Editing a minibinder against a CARD domain-containing protein

The target is a CARD domain-containing protein from Percomorphaceae.

Target sequence: EKMLKFVRTQFIKSVSEPVLKILLDKLLDQGVITDDEMEPISGTAERADKARDLINTVRRKGTDASLALITALHEEDPFLSDKLFSDKKLE

Starting binder: NSPYSIDQRGARRVLDRLLKAAKKAKNKKGVMRAIRRVIKEEKNKSYAEVLKEVLKKVDKMPDDISVTELLPKIIIIFYRAFRAKKAALAQ

Predicted starting complex, target first:
């Protein structure tokens, strides 16, 4: 969750709608988020608001959920993942 | 594919095994022992090389880094090493 706090603004600005939908599906399938949590996020029309709701929900759920989102992002959008997690952030 | 080939689904399985073991550790030293154990068990030499790169980078981190801070960094390092290894094998 600390890592996600650091990259939150850039994630919201940069993640695409198709990638968001895939991330939601993966996190639901893995049991990281519930159907009740997914429904409000899926129903949000604006991409940035949807991204904000997703990352806030994941951060609120704790460390394991945060790790699951980071993993899913690296799998689905490695270019965005590299931008968010520059070498400086690994130090 | 050959027994040395790697792909994203195989990488996810290796990462999941590593994270499961690393989550049990209490400190950086324990995480490093978990990484070494996964390396020893890993039969695919390309994934073993990826994990050795992860081990090298973790070793350079402060000895007092918390496991909670370390785990997201491990995910990032792992995927970067995996992508670099996959690119090298494609040549």
């Amino acid at each position: 969750e600390k890592m996600l706090k650091f990259v939150r603004t850039q994630f919201i600005k940069s993640v695409s709608e198709p990638v968001l939908k895939i991330l939601l599906d993966k996190l639901l399938d893995q049991g990281v988020i519930t159907d009740d949590e997914m429904e409000p996020i899926s129903g949000t029309a604006e991409r940035a608001d949807k991204a904000r709701d997703l990352i806030n929900t994941v951060r609120r759920k704790g460390t394991d959920a945060s790790l699951a989102l980071i993993t899913a992002l690296h799998e689905e959008d490695p270019f965005l993942s590299d931008k968010l997690f520059s070498d400086k952030k690994l130090e | 594919n050959s027994p040395y080939s790697i792909d994203q689904r195989g990488a996810r399985r290796v990462l999941d095994r590593l994270l499961k073991a690393a989550k049990k550790a209490k400190n950086k030293k324990g995480v490093m022992r978990a990484i070494r154990r996964v390396i020893k068990e890993e039969k695919n030499k390309s994934y073993a090389e990826v994990l050795k790169e992860v081990l090298k980078k973790v070793d350079k981190m402060p000895d007092d880094i918390s496991v909670t801070e370390l785990l997201p960094k491990i995910i990032i390092i792992f995927y970067r090493a995996f992508r670099a290894k996959k690119a090298a094998l494609a040549q």

All structures and all effects of edits described here are computed, not measured.

The first variant puts arginine in place of Lys73, in the binder's fourth helix. Relative to the starting design, it is predicted to bind far better. Lysine rests against target Leu90 and hydrogen-bonds to the backbone of Lys89. Arginine keeps Leu90, bonds to the Glu91 backbone instead and also reaches Met3, so its longer, broader side chain may help by bridging both ends of the target chain. This becomes the running best.

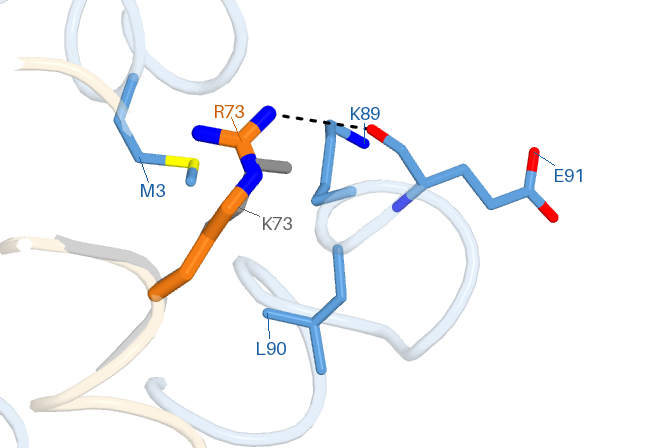
Arginine (orange) in place of Lys73 (gray), with target Met3, Lys89, Leu90 and Glu91 in blue. Each close-up shows one of several predicted models, with close polar atoms joined by dashes; a bond that most other predictions lack is treated as absent in the text.

Next comes tryptophan in place of Arg73. According to the prediction, this variant binds far worse than the running best. The ring lies against target Phe85, Lys89 and Leu90 but gives up Met3 and the backbone bond. Elsewhere, binder Gln8 loses target Glu75, and a salt bridge gained between binder Arg80 and target Asp82 apparently cannot compensate.

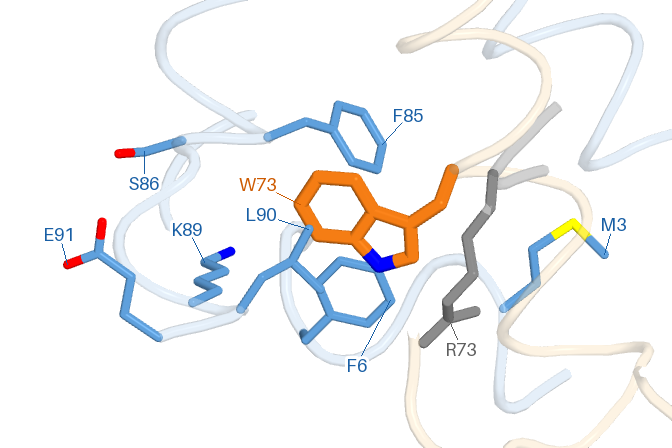
Tryptophan in place of Arg73, with target Met3, Phe85, Lys89 and Leu90.

Methionine in place of Arg73 greatly weakens predicted binding. The binder has no reliable placement on the target, perhaps because methionine lacks arginine's charged, hydrogen-bonding tip. Arg73 stays.

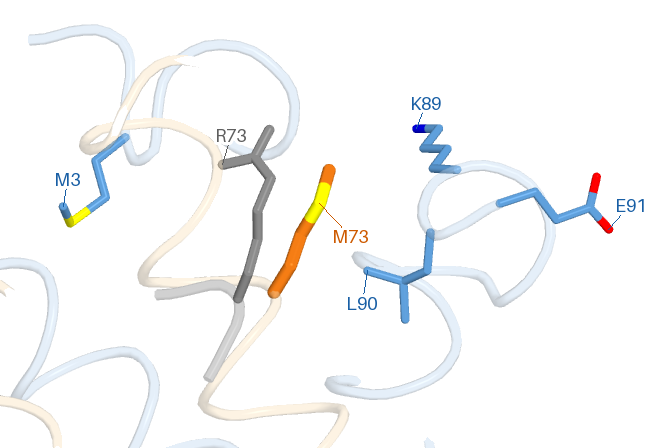
Methionine in place of Arg73, with target Met3, Leu90 and Glu91.

With proline in place of Arg80, further along the fourth helix, the design is predicted to bind better than the running best. Arginine forms a salt bridge with target Asp87, whereas proline only grazes Asp82. Binder Arg12 is no longer near the like-charged target Lys26, but binder Arg73 loses its backbone bond. These contacts do not readily explain the gain, and proline usually strains a helix. The edit is carried forward.

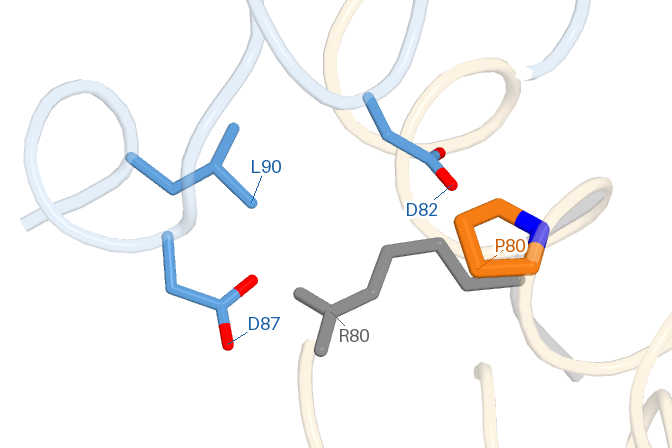
Proline in place of Arg80, with target Asp82, Asp87 and Leu90.

The variant with tyrosine in place of Arg12, in the binder's first helix, is predicted to bind far worse than the running best. Arginine touches target Thr71 and pairs with the negative Glu75. A neutral ring cannot form that salt bridge, which may be why no dependable complex emerges.

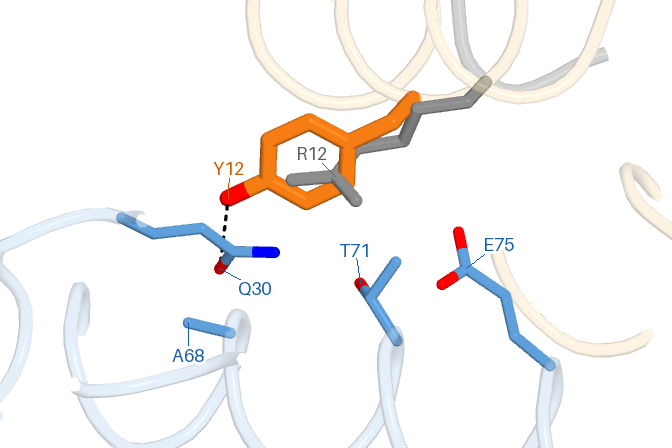
Tyrosine in place of Arg12, with target Thr71 and Glu75.

Methionine in place of Ile75, in the fourth helix, sharply weakens modelled binding. Isoleucine nestles against target Leu67 and Ile70, while methionine leaves the binder's position uncertain. Both are hydrophobic, so shape seems to matter here.

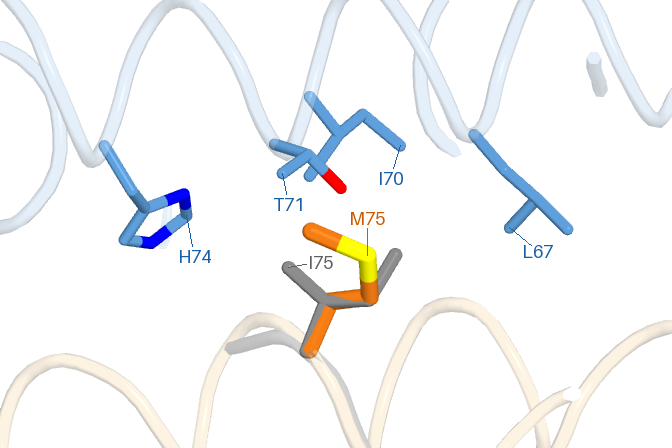
Methionine in place of Ile75, overlaid on the earlier pose, with target Leu67 and Ile70.

The next variant combines glutamine in place of Leu15, in the first helix, with leucine in place of Ile75. Relative to the running best, it is expected to bind far worse. Glutamine hydrogen-bonds to target Thr71, which Leu15 only brushes, and Leu75 keeps target Leu67 and Ile70. However, binder Tyr79 loses its hydrogen bond and contact with target Glu75. This variant alone cannot separate the two edits, and neither is kept.

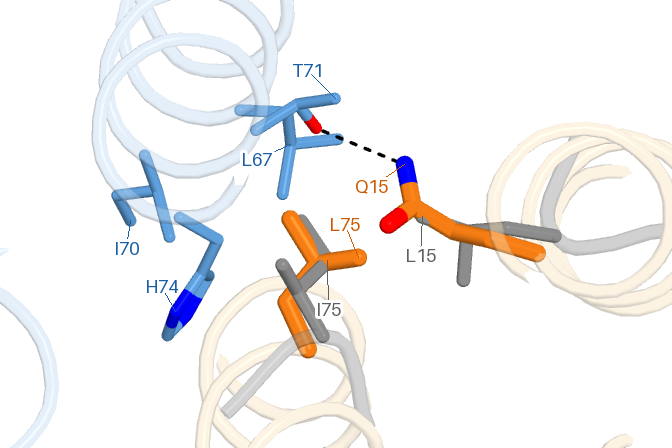
Glutamine in place of Leu15 and leucine in place of Ile75, with target Leu67, Ile70 and Thr71.

Serine in place of Thr68 comes together with glutamate in place of Pro72, both in the fourth helix. According to the prediction, this variant binds far better than the running best. Serine hydrogen-bonds to target Thr63, which threonine scarcely reaches. Glutamate retains proline's contacts with target Met3 and Leu67, adds Glu1 and Ile70, and hydrogen-bonds to the backbone of Glu1, Lys2 and Met3. A carboxylate suits the free backbone NH groups at the start of a helix, so it plausibly caps this one, though neither edit can be credited alone. Both join the running best.

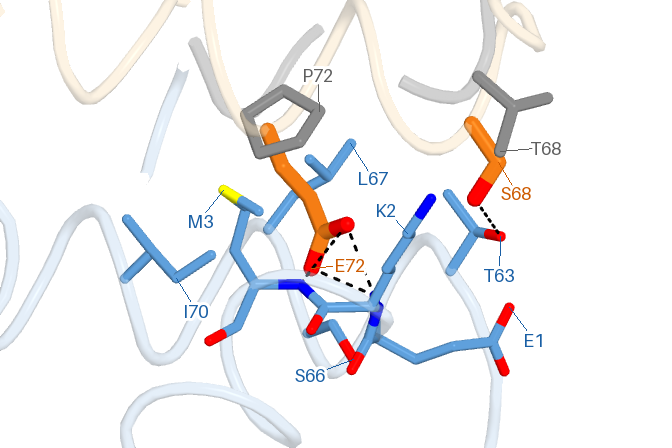
Serine in place of Thr68 and glutamate in place of Pro72, with target Glu1, Lys2, Met3 and Thr63.

Serine in place of Arg12, with methionine in place of Arg73, weakens predicted binding. Serine hydrogen-bonds to target Glu75 but forfeits the salt bridge and the Thr71 contact. Methionine merely touches target Leu90, whereas arginine in the running best bonds to that residue's backbone and meets Met3. Either loss could matter, and both arginines stay.

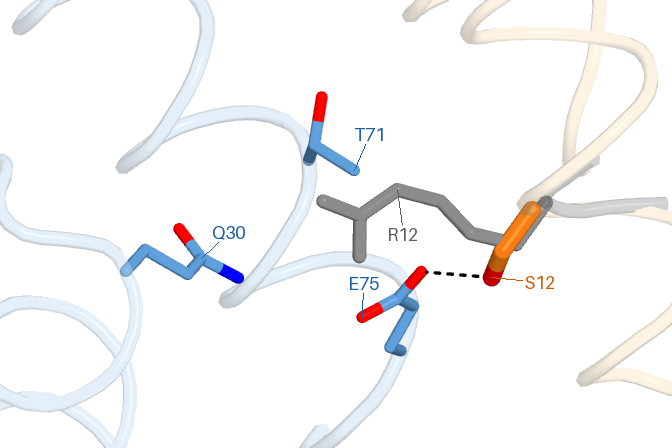
Serine in place of Arg12, with target Gln30, Thr71 and Glu75.

With tyrosine in place of Ile76, the design is predicted to bind far worse than the running best. This fourth-helix isoleucine sits among target Met3, Phe85 and Leu90. The variant finds no convincing binding position, suggesting that this hydrophobic cluster poorly accommodates a large, polar-tipped ring.

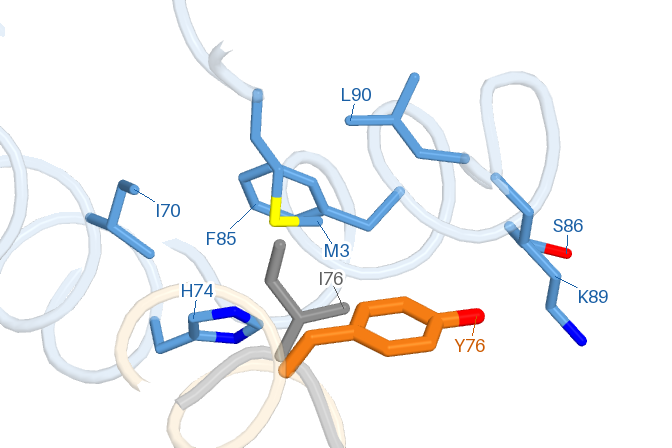
Tyrosine in place of Ile76, with target Met3, Phe85 and Leu90.

The variant with lysine in place of Ile75 is computed to bind far worse than the running best. Isoleucine now contacts target Leu67, Ile70 and Thr71. With lysine the arrangement of the complex is unresolved, possibly because burying a charge on this mostly nonpolar patch is costly.

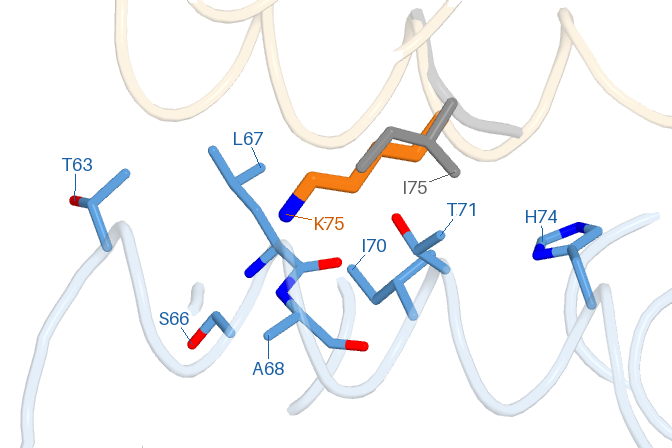
Lysine in place of Ile75, overlaid on the earlier pose, with target Leu67, Ile70 and Thr71.

Aspartate in place of Glu72 greatly weakens predicted binding. The charge is unchanged, yet the binder can no longer be placed reliably. Being one carbon shorter, aspartate may fail to reach the backbone of the target's first three residues.

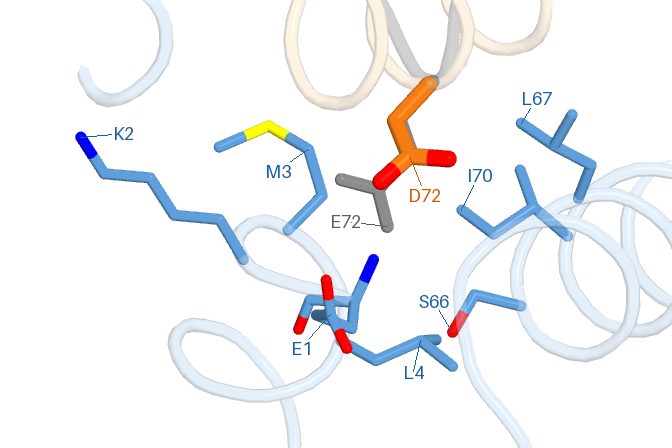
Aspartate in place of Glu72, overlaid on the earlier pose, with target Glu1, Lys2 and Met3.

With histidine in place of Glu69, in the fourth helix, the design is expected to bind about the same as the running best. Histidine still touches target Lys2 and adds Met3, while the salt bridge to Lys2 and the bond from binder Ser68 to target Thr63 disappear. Neither link appears essential, but without a gain Glu69 stays.

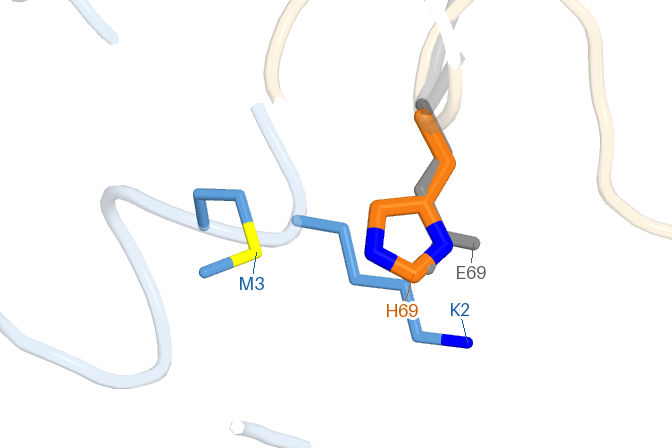
Histidine in place of Glu69, with target Lys2 and Met3.

Another variant has threonine in place of Ser68 and phenylalanine in place of Arg73. According to the prediction, it binds worse than the running best. Threonine touches target Thr63 without serine's hydrogen bond. Phenylalanine meets target Met3, Lys88, Leu90 and Glu91 but cannot bond to the backbone. Broader contact seems not to replace the polar interactions, though each edit's share is unknown.

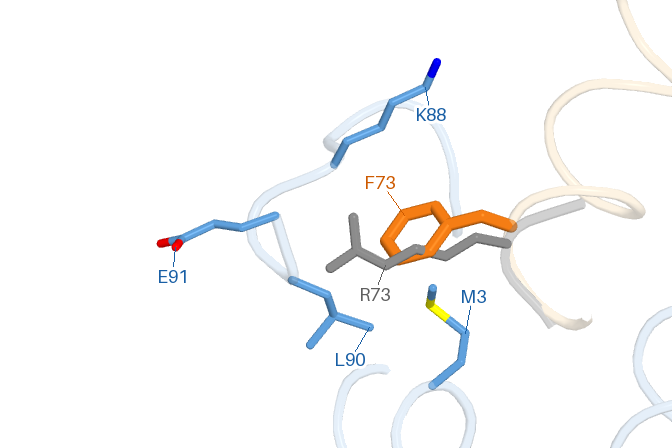
Phenylalanine in place of Arg73, with target Met3, Lys88, Leu90 and Glu91.

Phenylalanine in place of Glu72, with valine in place of Ile75, severely weakens modelled binding. The ring spreads across target Met3, Thr63, Ser66, Leu67 and Ile70 but makes none of glutamate's backbone bonds. The smaller valine holds only target Ile70, losing Leu67 and Thr71. Both losses may contribute.

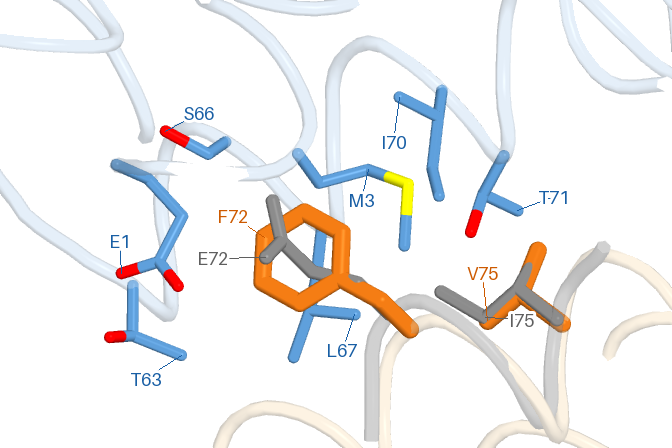
Phenylalanine in place of Glu72 and valine in place of Ile75, with target Met3, Leu67 and Ile70.

With aspartate in place of Arg73 and histidine in place of Tyr79, the design is computed to bind far worse than the running best. Tyrosine, in the fourth helix, lies along target Thr71, His74 and Glu75 and hydrogen-bonds to Glu75. The variant yields no trustworthy structure, so the smaller ring, the reversed charge at position 73 or both could be responsible.

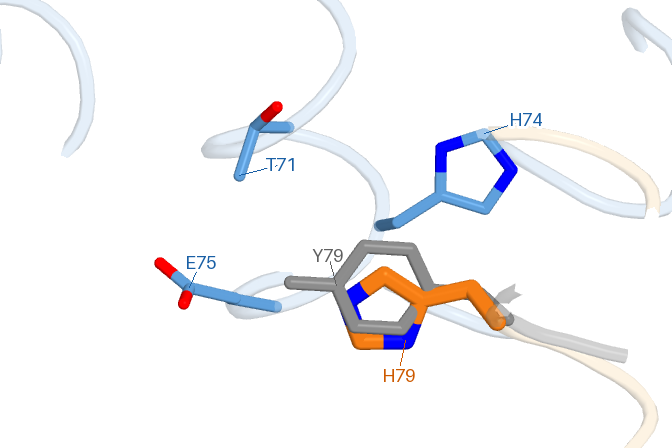
Histidine in place of Tyr79, overlaid on the earlier pose, with target Thr71, His74 and Glu75.

The variant with asparagine in place of Gln8, in the first helix, is predicted to bind much like the running best. The shorter side chain loses steady contact with target Glu75, as does binder Tyr79, so those contacts seem dispensable. Gln8 is retained.

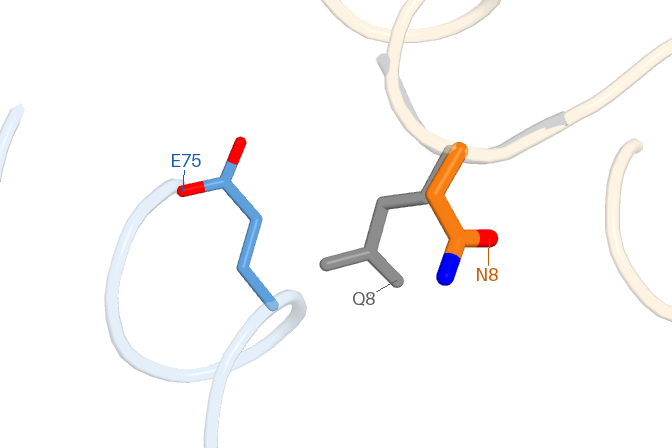
Asparagine in place of Gln8, with target Glu75.

Glutamine in place of Leu15, this time alone, greatly weakens predicted binding. It again hydrogen-bonds to target Thr71, while binder Ile75 loses that residue and binder Ser68 loses its bond to target Thr63. Leucine hardly contacts the target, so it may instead support the binder's own helix packing. The edit is dropped.

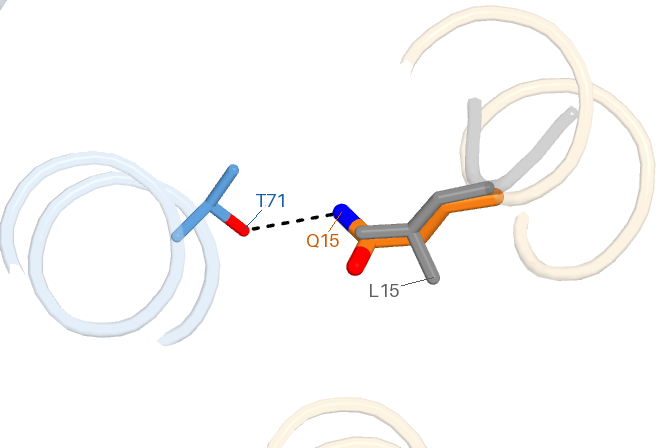
Glutamine in place of Leu15, with target Thr71.

The best design overall carries Ser68, Glu72, Arg73 and Pro80, and is predicted to bind far better than the start, with a confidently modelled interface.

Final binder: NSPYSIDQRGARRVLDRLLKAAKKAKNKKGVMRAIRRVIKEEKNKSYAEVLKEVLKKVDKMPDDISVSELLERIIIIFYPAFRAKKAALAQ

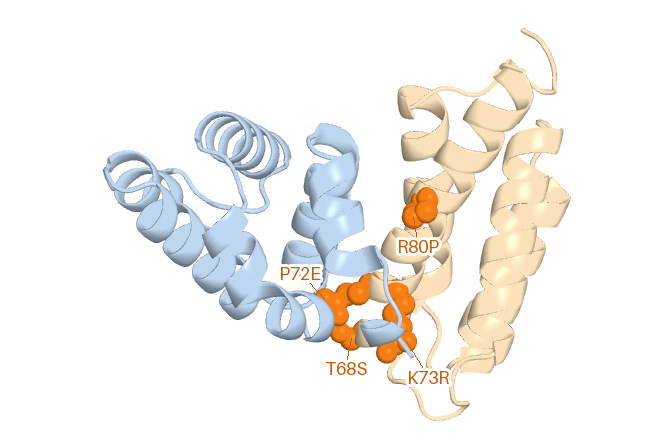
The final complex, with the target pale blue, the binder pale orange and the changed side chains as orange spheres.

The predictions favor a binder whose fourth helix covers the target's hydrophobic surface: Leu71 on target Leu67, Ile75 on Leu67, Ile70 and Thr71, Ile76 among Met3, Phe85 and Leu90, and Tyr79 beside His74. Around this core they favor long charged side chains, with glutamate at 72 reaching the target's N-terminal backbone, arginine at 73 spanning Met3 and the C-terminal backbone, and arginine at 12 pairing with Glu75. Binder Lys23 and Arg83 add salt bridges to target Asp64 and Asp82, though, like Leu71, they are untested. Serine at 68 accompanies a large gain without being isolated, proline at 80 helps for unclear reasons, and positions 8 and 69 tolerate the edits tried.

The predictions disfavor replacing either core isoleucine, shortening Glu72, removing arginine from 12 or 73, and putting glutamine at 15. Against this target, matching reach and shape appears to matter more than simply adding contacts.